Reading an antibody interface on a bacterial KTSC domain, one change at a time

The target is a KTSC domain protein from Clostridiaceae, 69 residues long in the form used here. The binder is an antibody Fv, with a heavy chain (HC) and a light chain (LC), each numbered sequentially from its first residue.

Target sequence: MKMINISTGNIVSIGYDESRKVLRVKLKNSTYEYNRVPKNILRDFLNDLNKTKFYNSIIRHFYSVHKVR

Starting design: VH: QVQLLESGGKLVKPGGSLRLSCAASGFTFSKSLMIWIRQAPGKGLEWISYIVPDIDYTIYADSLMGRFTISRDNAKNSLYLQMNSLRTEDTAVYYCARAIVENDGEPAATFYIAHWGQGTLVTVSS VL: DIVMTQSPLSLPVTPGEPASISCRSSQSLLYDYTPQRLEWYLQKPGQSPQLLIYLASKRASGVPDRFSGSGSGTDFTLKISRVEAEDAGVYYCMQHTDPPITFGGGTKVEIK

Backbone model:
């Protein structure tokens, strides 16, 4: 999937697979994928001025996750 | 201790509007995940909406999007539900609820709905 | 949406006997790093729901140890080792793996 450079807080980059509705978040030390993330959540995440807070408050709380190899 | 008290439920005609309130005490309201849930008479429970603390981000059940709006006033420790274009199917007891958030470490956090108010009855009828 | 199916719908129980309530999800709630996001609630007659079990198996504060939750994936169980009269009411399971939150249809426990 295509990754977008974010470089804010612990977040290095994010990507989205539209067919799987999977949000990939690359952190400094790890990469995770969040399942069944709707496009409107992705849009709001990308547009938020405080992406670290959005990640910690929304993505981590409401979406299930797996580790990327 | 933790108290949630809903108010504003009454009889309303179809097509009408109504605003519900929930007065909160016994916890730090501004840092709490707050939730509306409803129960039609003699039926099960149906989630309506969350409002996430700090950033006040809102998530709704798809079937209710556009008609209902959740909001909060942290200065008044109050949660609100604005309901528009009411239908007879919206007849229910409406519950205010508070989740406790637990951080299980990266990469995920979690929560669970720990506290419920007593409910307020909304009746939509001609 | 994840559909939650409870059985039985009604459960008459003699005081002192065990009770078991099943909850099944239409898809697995099991993920690598996310605890299974499943709760059990009791709604006593004329009352609002109260939390019994959270994250599939953890007892909420003040809940007697006769209540236990278990299960994984799609199959979850609430057990009451010795039913008491105060346990009467409707039991609901709830999942919140991702929006929307969905509830089971309820199991009415009646004391005979």
């Amino acid at each position: 999937m295509k990754m977008i450079n974010i470089s804010t807080g612990n977040i290095v980059s994010i990507g989205y697979d539209e067919s799987r509705k999977v949000l990939r978040v690359k952190l400094k030390n790890s990469t995770y994928e969040y399942n069944r993330v709707p496009k409107n959540i992705l849009r709001d995440f990308l547009n938020d001025l405080n992406k670290t807070k959005f990640y910690n408050s929304i993505i981590r709380h409401f979406y299930s996750v797996h580790k990327v190899r | 201790q933790v108290q949630l008290l809903e108010s504003g439920g009454k009889l309303v005609k179809p097509g009408g509007s109504l605003r519900l309130s929930c007065a909160a005490s016994g916890f730090t309201f501004s840092k709490s995940l707050m939730i509306w849930i409803r129960q039609a008479p003699g039926k099960g429970l149906e989630w309506i909406s969350y409002i996430v603390p700090d950033i006040d981000y809102t998530i709704y059940a798809d079937s209710l999007m556009g008609r209902f709006t959740i909001s909060r006033d942290n200065a008044k420790n109050s949660l609100y539900l604005q309901m528009n274009s009411l239908r007879t199917e919206d007849t229910a007891v409406y519950y205010c609820a508070r989740a406790i958030v637990e951080n299980d470490g990266e990469p995920a956090a979690t929560f669970y709905i720990a506290h419920w108010g007593q409910g307020t009855l909304v009746t939509v009828s001609s | 949406d994840i559909v939650m199916t409870q059985s039985p719908l009604s459960l008459p129980v003699t005081p002192g006997e065990p009770a078991s309530i099943s909850c099944r999800s239409s898809q697995s709630l099991l993920y690598d790093y996310t605890p299974q996001r499943l709760e059990w609630y009791l709604q006593k007659p004329g009352q609002s729901p109260q939390l019994l079990i959270y994250l599939a198996s953890k007892r909420a504060s003040g809940v007697p140890d006769r209540f236990s939750g278990s299960g994984s994936g799609t199959d979850f169980t609430l057990k009451i080792s010795r039913v008491e009269a105060e346990d009467a009411g409707v039991y609901y399971c709830m999942q919140h793996t991702d929006p929307p939150i969905t509830f089971g249809g309820g199991t009415k426990v009646e004391i005979k």

The site centres on the target helix that carries Lys53, Phe54, Ile58, Arg60, His61 and Phe62, and continues through Tyr63, Ser64 and Val65 into a neighbouring strand. Arg36 lies at its edge. In the starting model, HC Leu33, Tyr50, Val52, Ile59 and Phe111 surround Phe62, HC CDR3 runs along Arg60 and His61, and the LC covers Arg36 and the stretch from Tyr63 to Lys67. Binding is judged by scoring interfaces that a model generated, so structures and outcomes alike are computed, not measured.

Each step starts from the best design so far. A change is kept only if the prediction improves.

Step 1. Problem: Does the HC p.Ala109Tyr variant, changed in CDR3, show enhanced affinity over the best design so far?
Solution: No, the predicted affinity is comparable, and the change is not kept. Ala109 sits against target Arg60 and His61 and shares a backbone-to-backbone hydrogen bond with Arg60. Tyr109 keeps all this, and its side chain adds a hydrogen bond to the backbone of Asn56. Elsewhere, HC Asn103 loses its hydrogen bond to Arg60 and HC Glu106 its bond to Asn10, which may offset the gain.

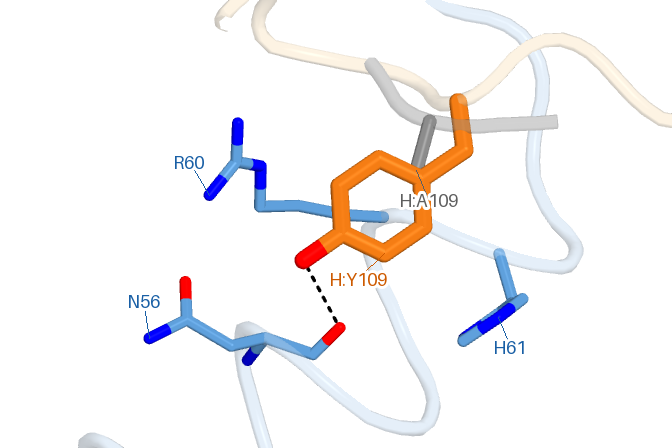
Close-up of HC p.Ala109Tyr, with the old side chain in gray, the new one in orange, and target Asn56, Arg60 and His61 in blue. In every panel, a dashed line is a polar contact in that particular model; the description keeps to bonds found in a majority of the models.

Step 2. Problem: Does HC p.Tyr50His + HC p.Ile55Leu, both in CDR2, cost us anything in binding to the target?
Solution: No cost; predicted binding holds, though without a gain, so the best design so far stands. His50 still rests on target Phe62, as Tyr50 did, and Leu55 still covers Lys53 and Ile58, as Ile55 did. Each replacement keeps a similar character, a ring for a ring and a greasy chain for a greasy chain, which probably explains the flat result.

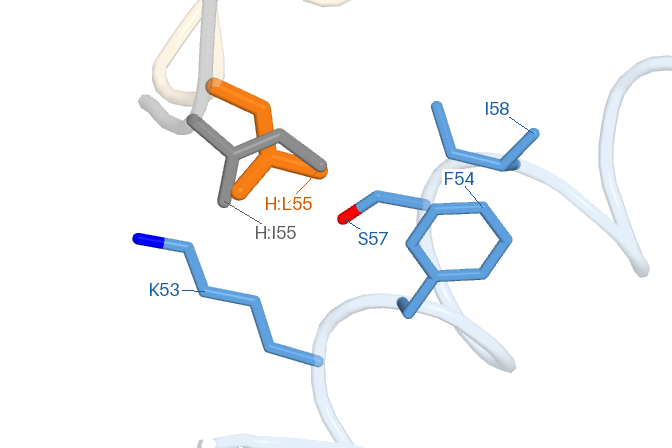
Close-up of HC p.Ile55Leu beside target Lys53, Phe54, Ser57 and Ile58.

Step 3. Problem: What verdict would you give HC p.Ile55Lys, in CDR2, for binding the target?
Solution: Neutral; predicted binding is flat, and the change is not kept. Ile55 makes greasy contact with target Lys53 and Ile58. Lys55 gives that up and forms a salt bridge with Asp48 instead. One kind of contact seems to pay for the other: opposite charges attract, but the nonpolar contact is gone.

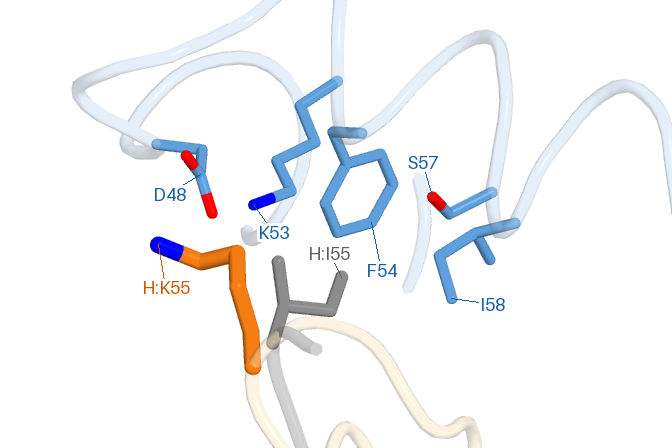
Close-up of HC p.Ile55Lys with target Asp48, Lys53, Phe54, Ser57 and Ile58.

Step 4. Problem: Tell me what LC p.Tyr31Phe, in CDR1, does to affinity for the target.
Solution: It raises it, by prediction, and Phe31 is carried forward. Tyr31 touches target Ser64 and hydrogen-bonds to Arg36. Phe31 keeps the first contact and loses the second, so the contacts alone do not explain the gain. Phe lacks the polar hydroxyl, and may therefore be cheaper to bury. Arg36 also keeps its salt bridge with LC Asp98.

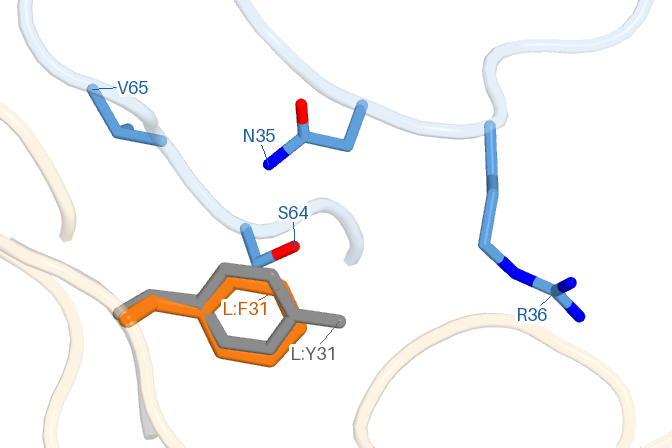
Close-up of LC p.Tyr31Phe with target Asn35, Arg36, Ser64 and Val65.

Step 5. Problem: With LC Phe31 now in place, does the HC p.Ile55Lys variant show enhanced affinity over the best design so far?
Solution: No, it is again predicted to be comparable, and Ile55 stays. Lys55 leaves target Lys53, Phe54 and Ile58 and pairs with Asp48, as before. This time HC Asp54 also forms a salt bridge with Lys53. Even so, the charged contacts appear only to balance the lost greasy ones.

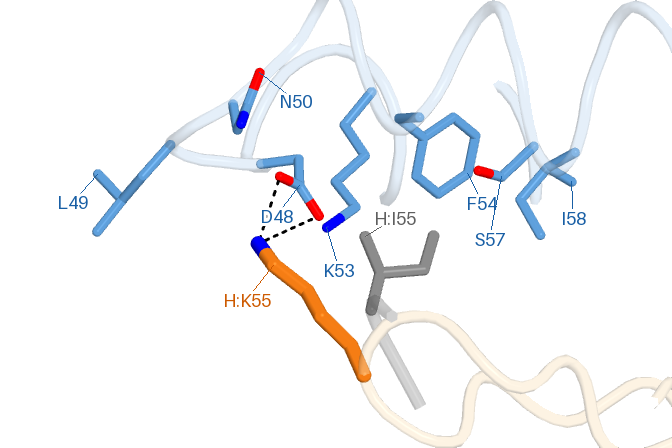
Close-up of HC p.Ile55Lys, modelled with LC Phe31, near target Asp48, Leu49, Asn50, Lys53, Phe54, Ser57 and Ile58.

Step 6. Problem: Does HC p.Asp54Gly + HC p.Gly105Arg + LC p.Thr97Ser + LC p.Asp98Gly, spread over three CDRs, cost us anything in binding to the target?
Solution: Yes, binding is predicted to be lost, and the set is dropped. The clearest difference is at LC 98. Asp98 forms a salt bridge with target Arg36 and touches Tyr63; Gly98 has no side chain to do either, and gains only a backbone-to-backbone hydrogen bond with Phe62. The other three sites make slight contact before and after. Losing the charge partner of Arg36 is a likely cause, but the four changes are not separated.

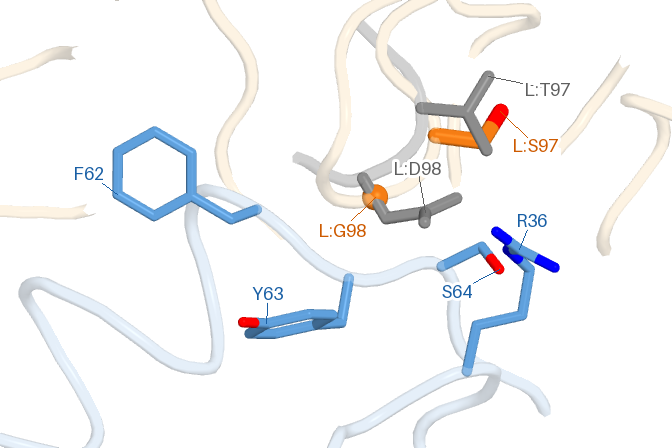
Close-up of LC p.Asp98Gly and LC p.Thr97Ser with target Arg36, Phe62, Tyr63 and Ser64.

Step 7. Problem: What verdict would you give HC p.Asp104Phe, in CDR3, + LC p.Thr34Tyr, in CDR1, for binding the target?
Solution: Unfavourable; predicted binding goes down, and neither change is kept. Thr34 touches target Ser64, and its side chain hydrogen-bonds to the backbone of Val65. Tyr34 rests on Val65 but loses that bond. HC 104 has no steady contact either way. The bulkier Tyr may fit less well than the small, polar Thr, though the pair was tried only together.

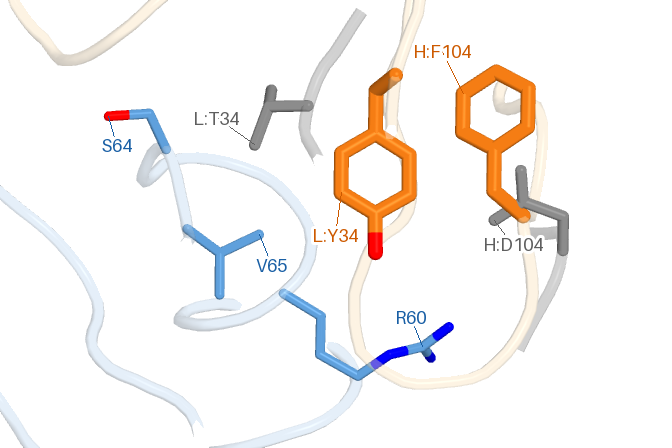
Close-up of LC p.Thr34Tyr and HC p.Asp104Phe with target Arg60, Ser64 and Val65.

Step 8. Problem: Tell me what HC p.Tyr50Arg + HC p.Asp54Glu + HC p.Asn103Val + LC p.Thr97Pro does to affinity for the target.
Solution: It lowers it sharply, by prediction, and the set is dropped. In the best design so far, HC Tyr50 rests on target Phe62 and HC Asn103 hydrogen-bonds to Arg60, while HC Asp54 and LC Thr97 make only light contact. The model of the variant is too uncertain to show what replaces these. Putting a charge beside greasy Phe62 may hurt, but no single change can be blamed.

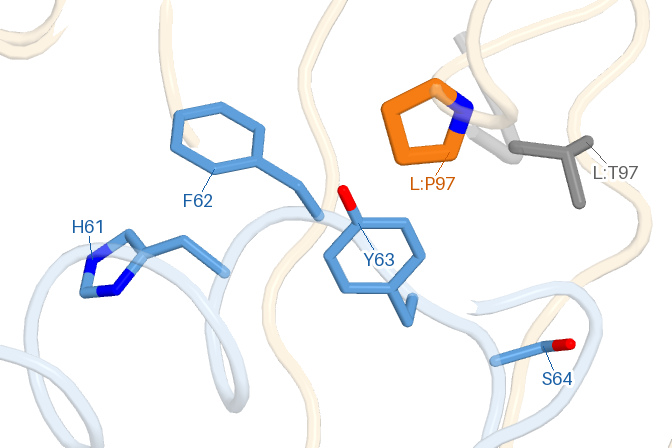
Close-up of LC p.Thr97Pro with target His61, Phe62, Tyr63 and Ser64.

Step 9. Problem: Does the HC p.Tyr50Arg + HC p.Gly105Asp + LC p.Tyr33Val + LC p.Arg37Lys variant show enhanced affinity over the best design so far?
Solution: No, its predicted affinity is diminished, and the set is dropped. Arg50 still lies on target Phe62. Val33, smaller than Tyr33, keeps Val65 and His66 but loses Lys67, and Lys37 keeps only one of Arg37's two bonds to the target backbone, the one at His61. HC Asp104 gains a salt bridge with Arg60, while HC Val101 and Asn103 lose their contacts with His61 and Arg60. The losses seem to outweigh the gain, with no way to share out the blame.

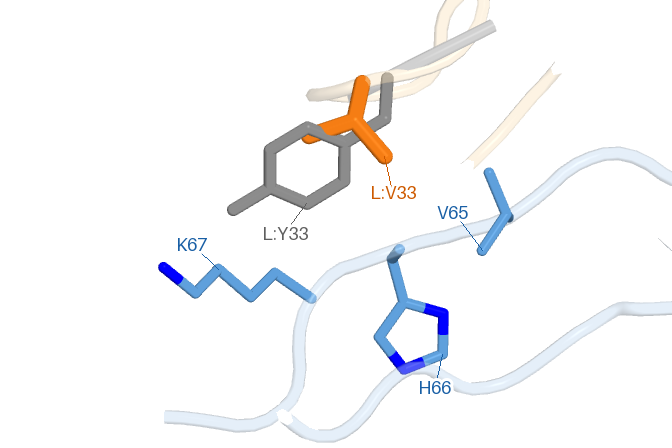
Close-up of LC p.Tyr33Val with target Val65, His66 and Lys67.

Step 10. Problem: Does HC p.Glu106Ser + HC p.Ala108Ser + HC p.Ala109Tyr, all in CDR3, + LC p.Ile101Ala cost us anything in binding to the target?
Solution: No, it is predicted to gain binding, and all four changes are carried forward. Tyr109's side chain hydrogen-bonds to Arg60 and to the backbone of Asn56 on the target, and the residue still covers Arg60 and His61. Ser108's side chain reaches the backbone of Tyr63, and Ser106 bonds to Arg60 through its own backbone. LC 101 has no steady contact before or after. The added polar contacts probably help as a group; Tyr109 alone was neutral in step 1.

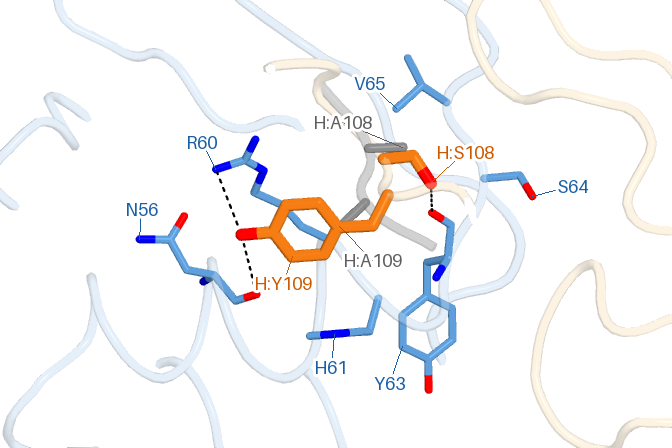
Close-up of HC p.Ala109Tyr and HC p.Ala108Ser with target Asn56, Arg60, His61, Tyr63, Ser64 and Val65.

Step 11. Problem: What verdict would you give HC p.Asp54Gly + HC p.Ile59Thr, both in CDR2, for binding the target?
Solution: Unfavourable; predicted binding goes down by a large margin, and the pair is dropped. Before the change, Asp54 hydrogen-bonds to target Ser57 and, through its backbone, to Lys53, while Ile59 rests on Phe62. The variant's model is too uncertain to show new contacts. Thr is smaller and more polar than Ile, so it probably suits Phe62 less, but the loss of Asp54 may matter as well.

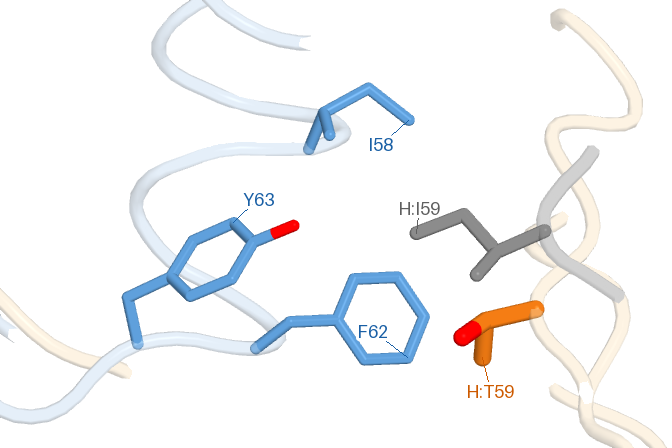
Close-up of HC p.Ile59Thr with target Ile58, Phe62 and Tyr63.

Step 12. Problem: Tell me what HC p.Asp54Gly + HC p.Tyr57Phe + HC p.Tyr109Ser + LC p.Thr34Ser does to affinity for the target.
Solution: It lowers it, by prediction, and the set is dropped. Gly54 loses the hydrogen bonds to target Lys53 and Ser57. Phe57 keeps Tyr57's greasy contacts but not its hydrogen bond to Asp44. Ser109 gains a bond to His61, yet gives up Asn56 and the cover over Arg60. LC Ser34 keeps Thr34's contacts. Fewer polar links and a smaller residue 109 fit the drop, without saying which counts most.

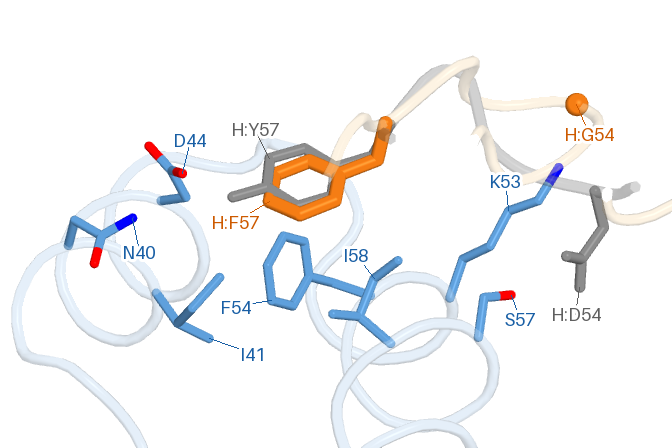
Close-up of HC p.Tyr57Phe and HC p.Asp54Gly with target Asn40, Ile41, Asp44, Lys53, Phe54, Ser57 and Ile58.

Step 13. Problem: Does the HC p.Ile55Leu + HC p.Tyr109Ser + LC p.Thr34Ser + LC p.Pro99Ile variant show enhanced affinity over the best design so far?
Solution: No, its predicted affinity is diminished, and the set is dropped. Leu55 keeps most of Ile55's contacts, and Ile99 still covers target Phe62 and Tyr63 as Pro99 did. Ser109 again loses the bond to Asn56 and the cover over Arg60 and His61, and LC Ser34 loses its bond to the backbone of Val65. The small Ser at HC 109 is a plausible culprit, not a proven one.

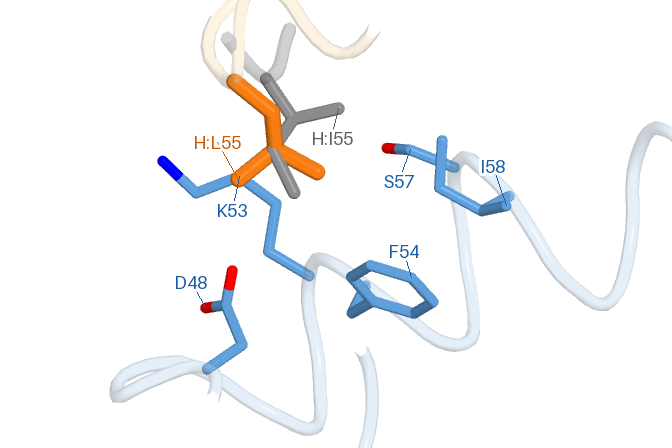
Close-up of HC p.Ile55Leu, modelled with HC Tyr109 replaced by Ser, near target Asp48, Lys53, Phe54, Ser57 and Ile58.

Step 14. Problem: Does LC p.Pro99Ala, in CDR3, cost us anything in binding to the target?
Solution: Yes, much of the predicted binding is lost, and Pro99 stays. Pro99 lies against target Phe62 and Tyr63. Ala99 loses both contacts and keeps only a backbone-to-backbone hydrogen bond with Phe62. LC Asp98 gains bonds at Ser64, but LC Asp32 loses its bonds to Val65 and Lys67. Made alone, this change points to residue 99 itself: Ala is probably too small to cover the two rings.

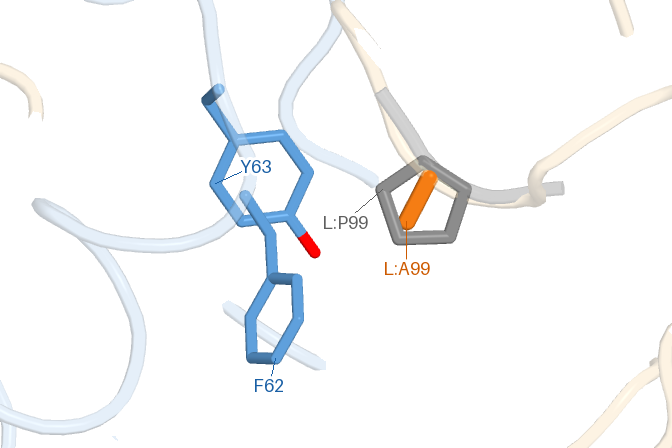
Close-up of LC p.Pro99Ala with target Phe62 and Tyr63.

Step 15. Problem: What verdict would you give LC p.Thr97Leu, in CDR3, for binding the target?
Solution: Neutral; predicted binding is flat, and Thr97 stays. The backbone of Thr97 hydrogen-bonds to target Ser64. Leu97 loses that bond and rests its side chain on Ser64 instead. A greasy side chain gains little from a small polar partner, which may be why the exchange comes out even.

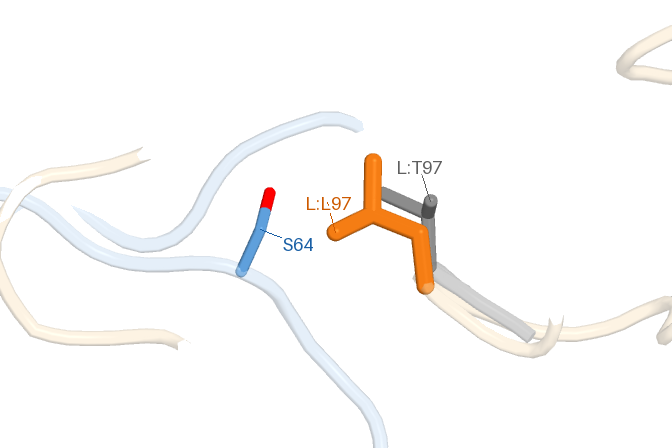
Close-up of LC p.Thr97Leu with target Ser64.

Step 16. Problem: Tell me what HC p.Ile55Lys, in CDR2, + LC p.Asp32Ile, in CDR1, does to affinity for the target.
Solution: It raises it, by prediction, and both changes are carried forward. Lys55 has no steady contact here, whereas Ile55 touched target Lys53, Phe54, Ser57 and Ile58. Ile32 only grazes Val65 and His66, where Asp32 had bonded to Val65 and Lys67. HC Asp54 now forms a salt bridge with Lys53, which may help, but the contacts do not fully explain the gain. Since Lys55 was neutral twice before, Ile32 or the pairing may matter more.

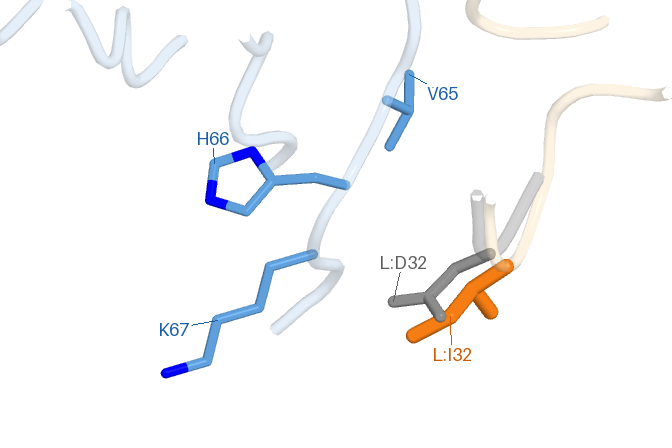
Close-up of LC p.Asp32Ile with target Val65, His66 and Lys67.

The best design overall is the one from step 16, predicted to bind far better than the starting design. It carries HC Lys55, Ser106, Ser108 and Tyr109, and LC Phe31, Ile32 and Ala101.

Final design: VH: QVQLLESGGKLVKPGGSLRLSCAASGFTFSKSLMIWIRQAPGKGLEWISYIVPDKDYTIYADSLMGRFTISRDNAKNSLYLQMNSLRTEDTAVYYCARAIVENDGSPSYTFYIAHWGQGTLVTVSS VL: DIVMTQSPLSLPVTPGEPASISCRSSQSLLFIYTPQRLEWYLQKPGQSPQLLIYLASKRASGVPDRFSGSGSGTDFTLKISRVEAEDAGVYYCMQHTDPPATFGGGTKVEIK

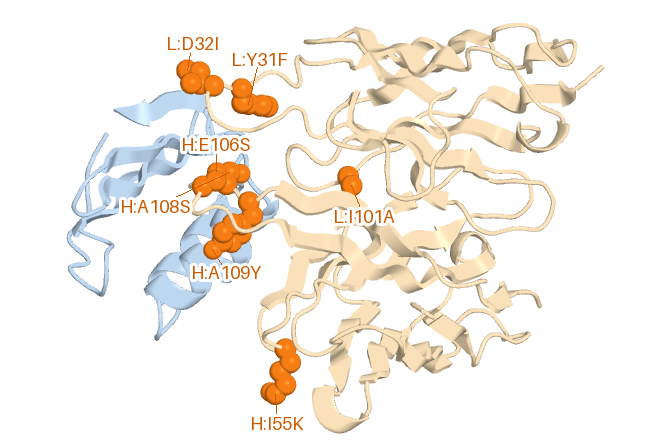
The whole final complex, with the target in pale blue, the binder in pale orange, and the side chains that differ from the start as orange spheres.

What does this target want from a binder? The predictions favor a greasy pocket around Phe62, built from HC Leu33, Tyr50, Val52, Ile59 and Phe111 and closed by LC Pro99. Pro99 has the clearest support, because trimming it to Ala, alone, costs a great deal. At HC 50, aromatic Tyr or His looks safer than Arg, and at HC 59 Ile looks safer than Thr, though those tests came with other changes.

Around the pocket, charge and polarity matter. LC Asp98 suits Arg36, and HC Asp54 suits Lys53; every set that replaces either one is predicted to bind worse. At HC 109, a large Tyr that can cover Arg60 and His61 and also hydrogen-bond looks better than Ser, and seems to work best with Ser at 106 and 108. LC 31 favors Phe over Tyr, while LC 34 favors a small Thr that bonds to the backbone of Val65.

Some positions are forgiving. HC 55 accepts Ile or Lys, and probably Leu, and LC 97 accepts Thr or Leu. The main things to avoid are shrinking the residues that cover Phe62 and removing the acids that face Arg36 and Lys53.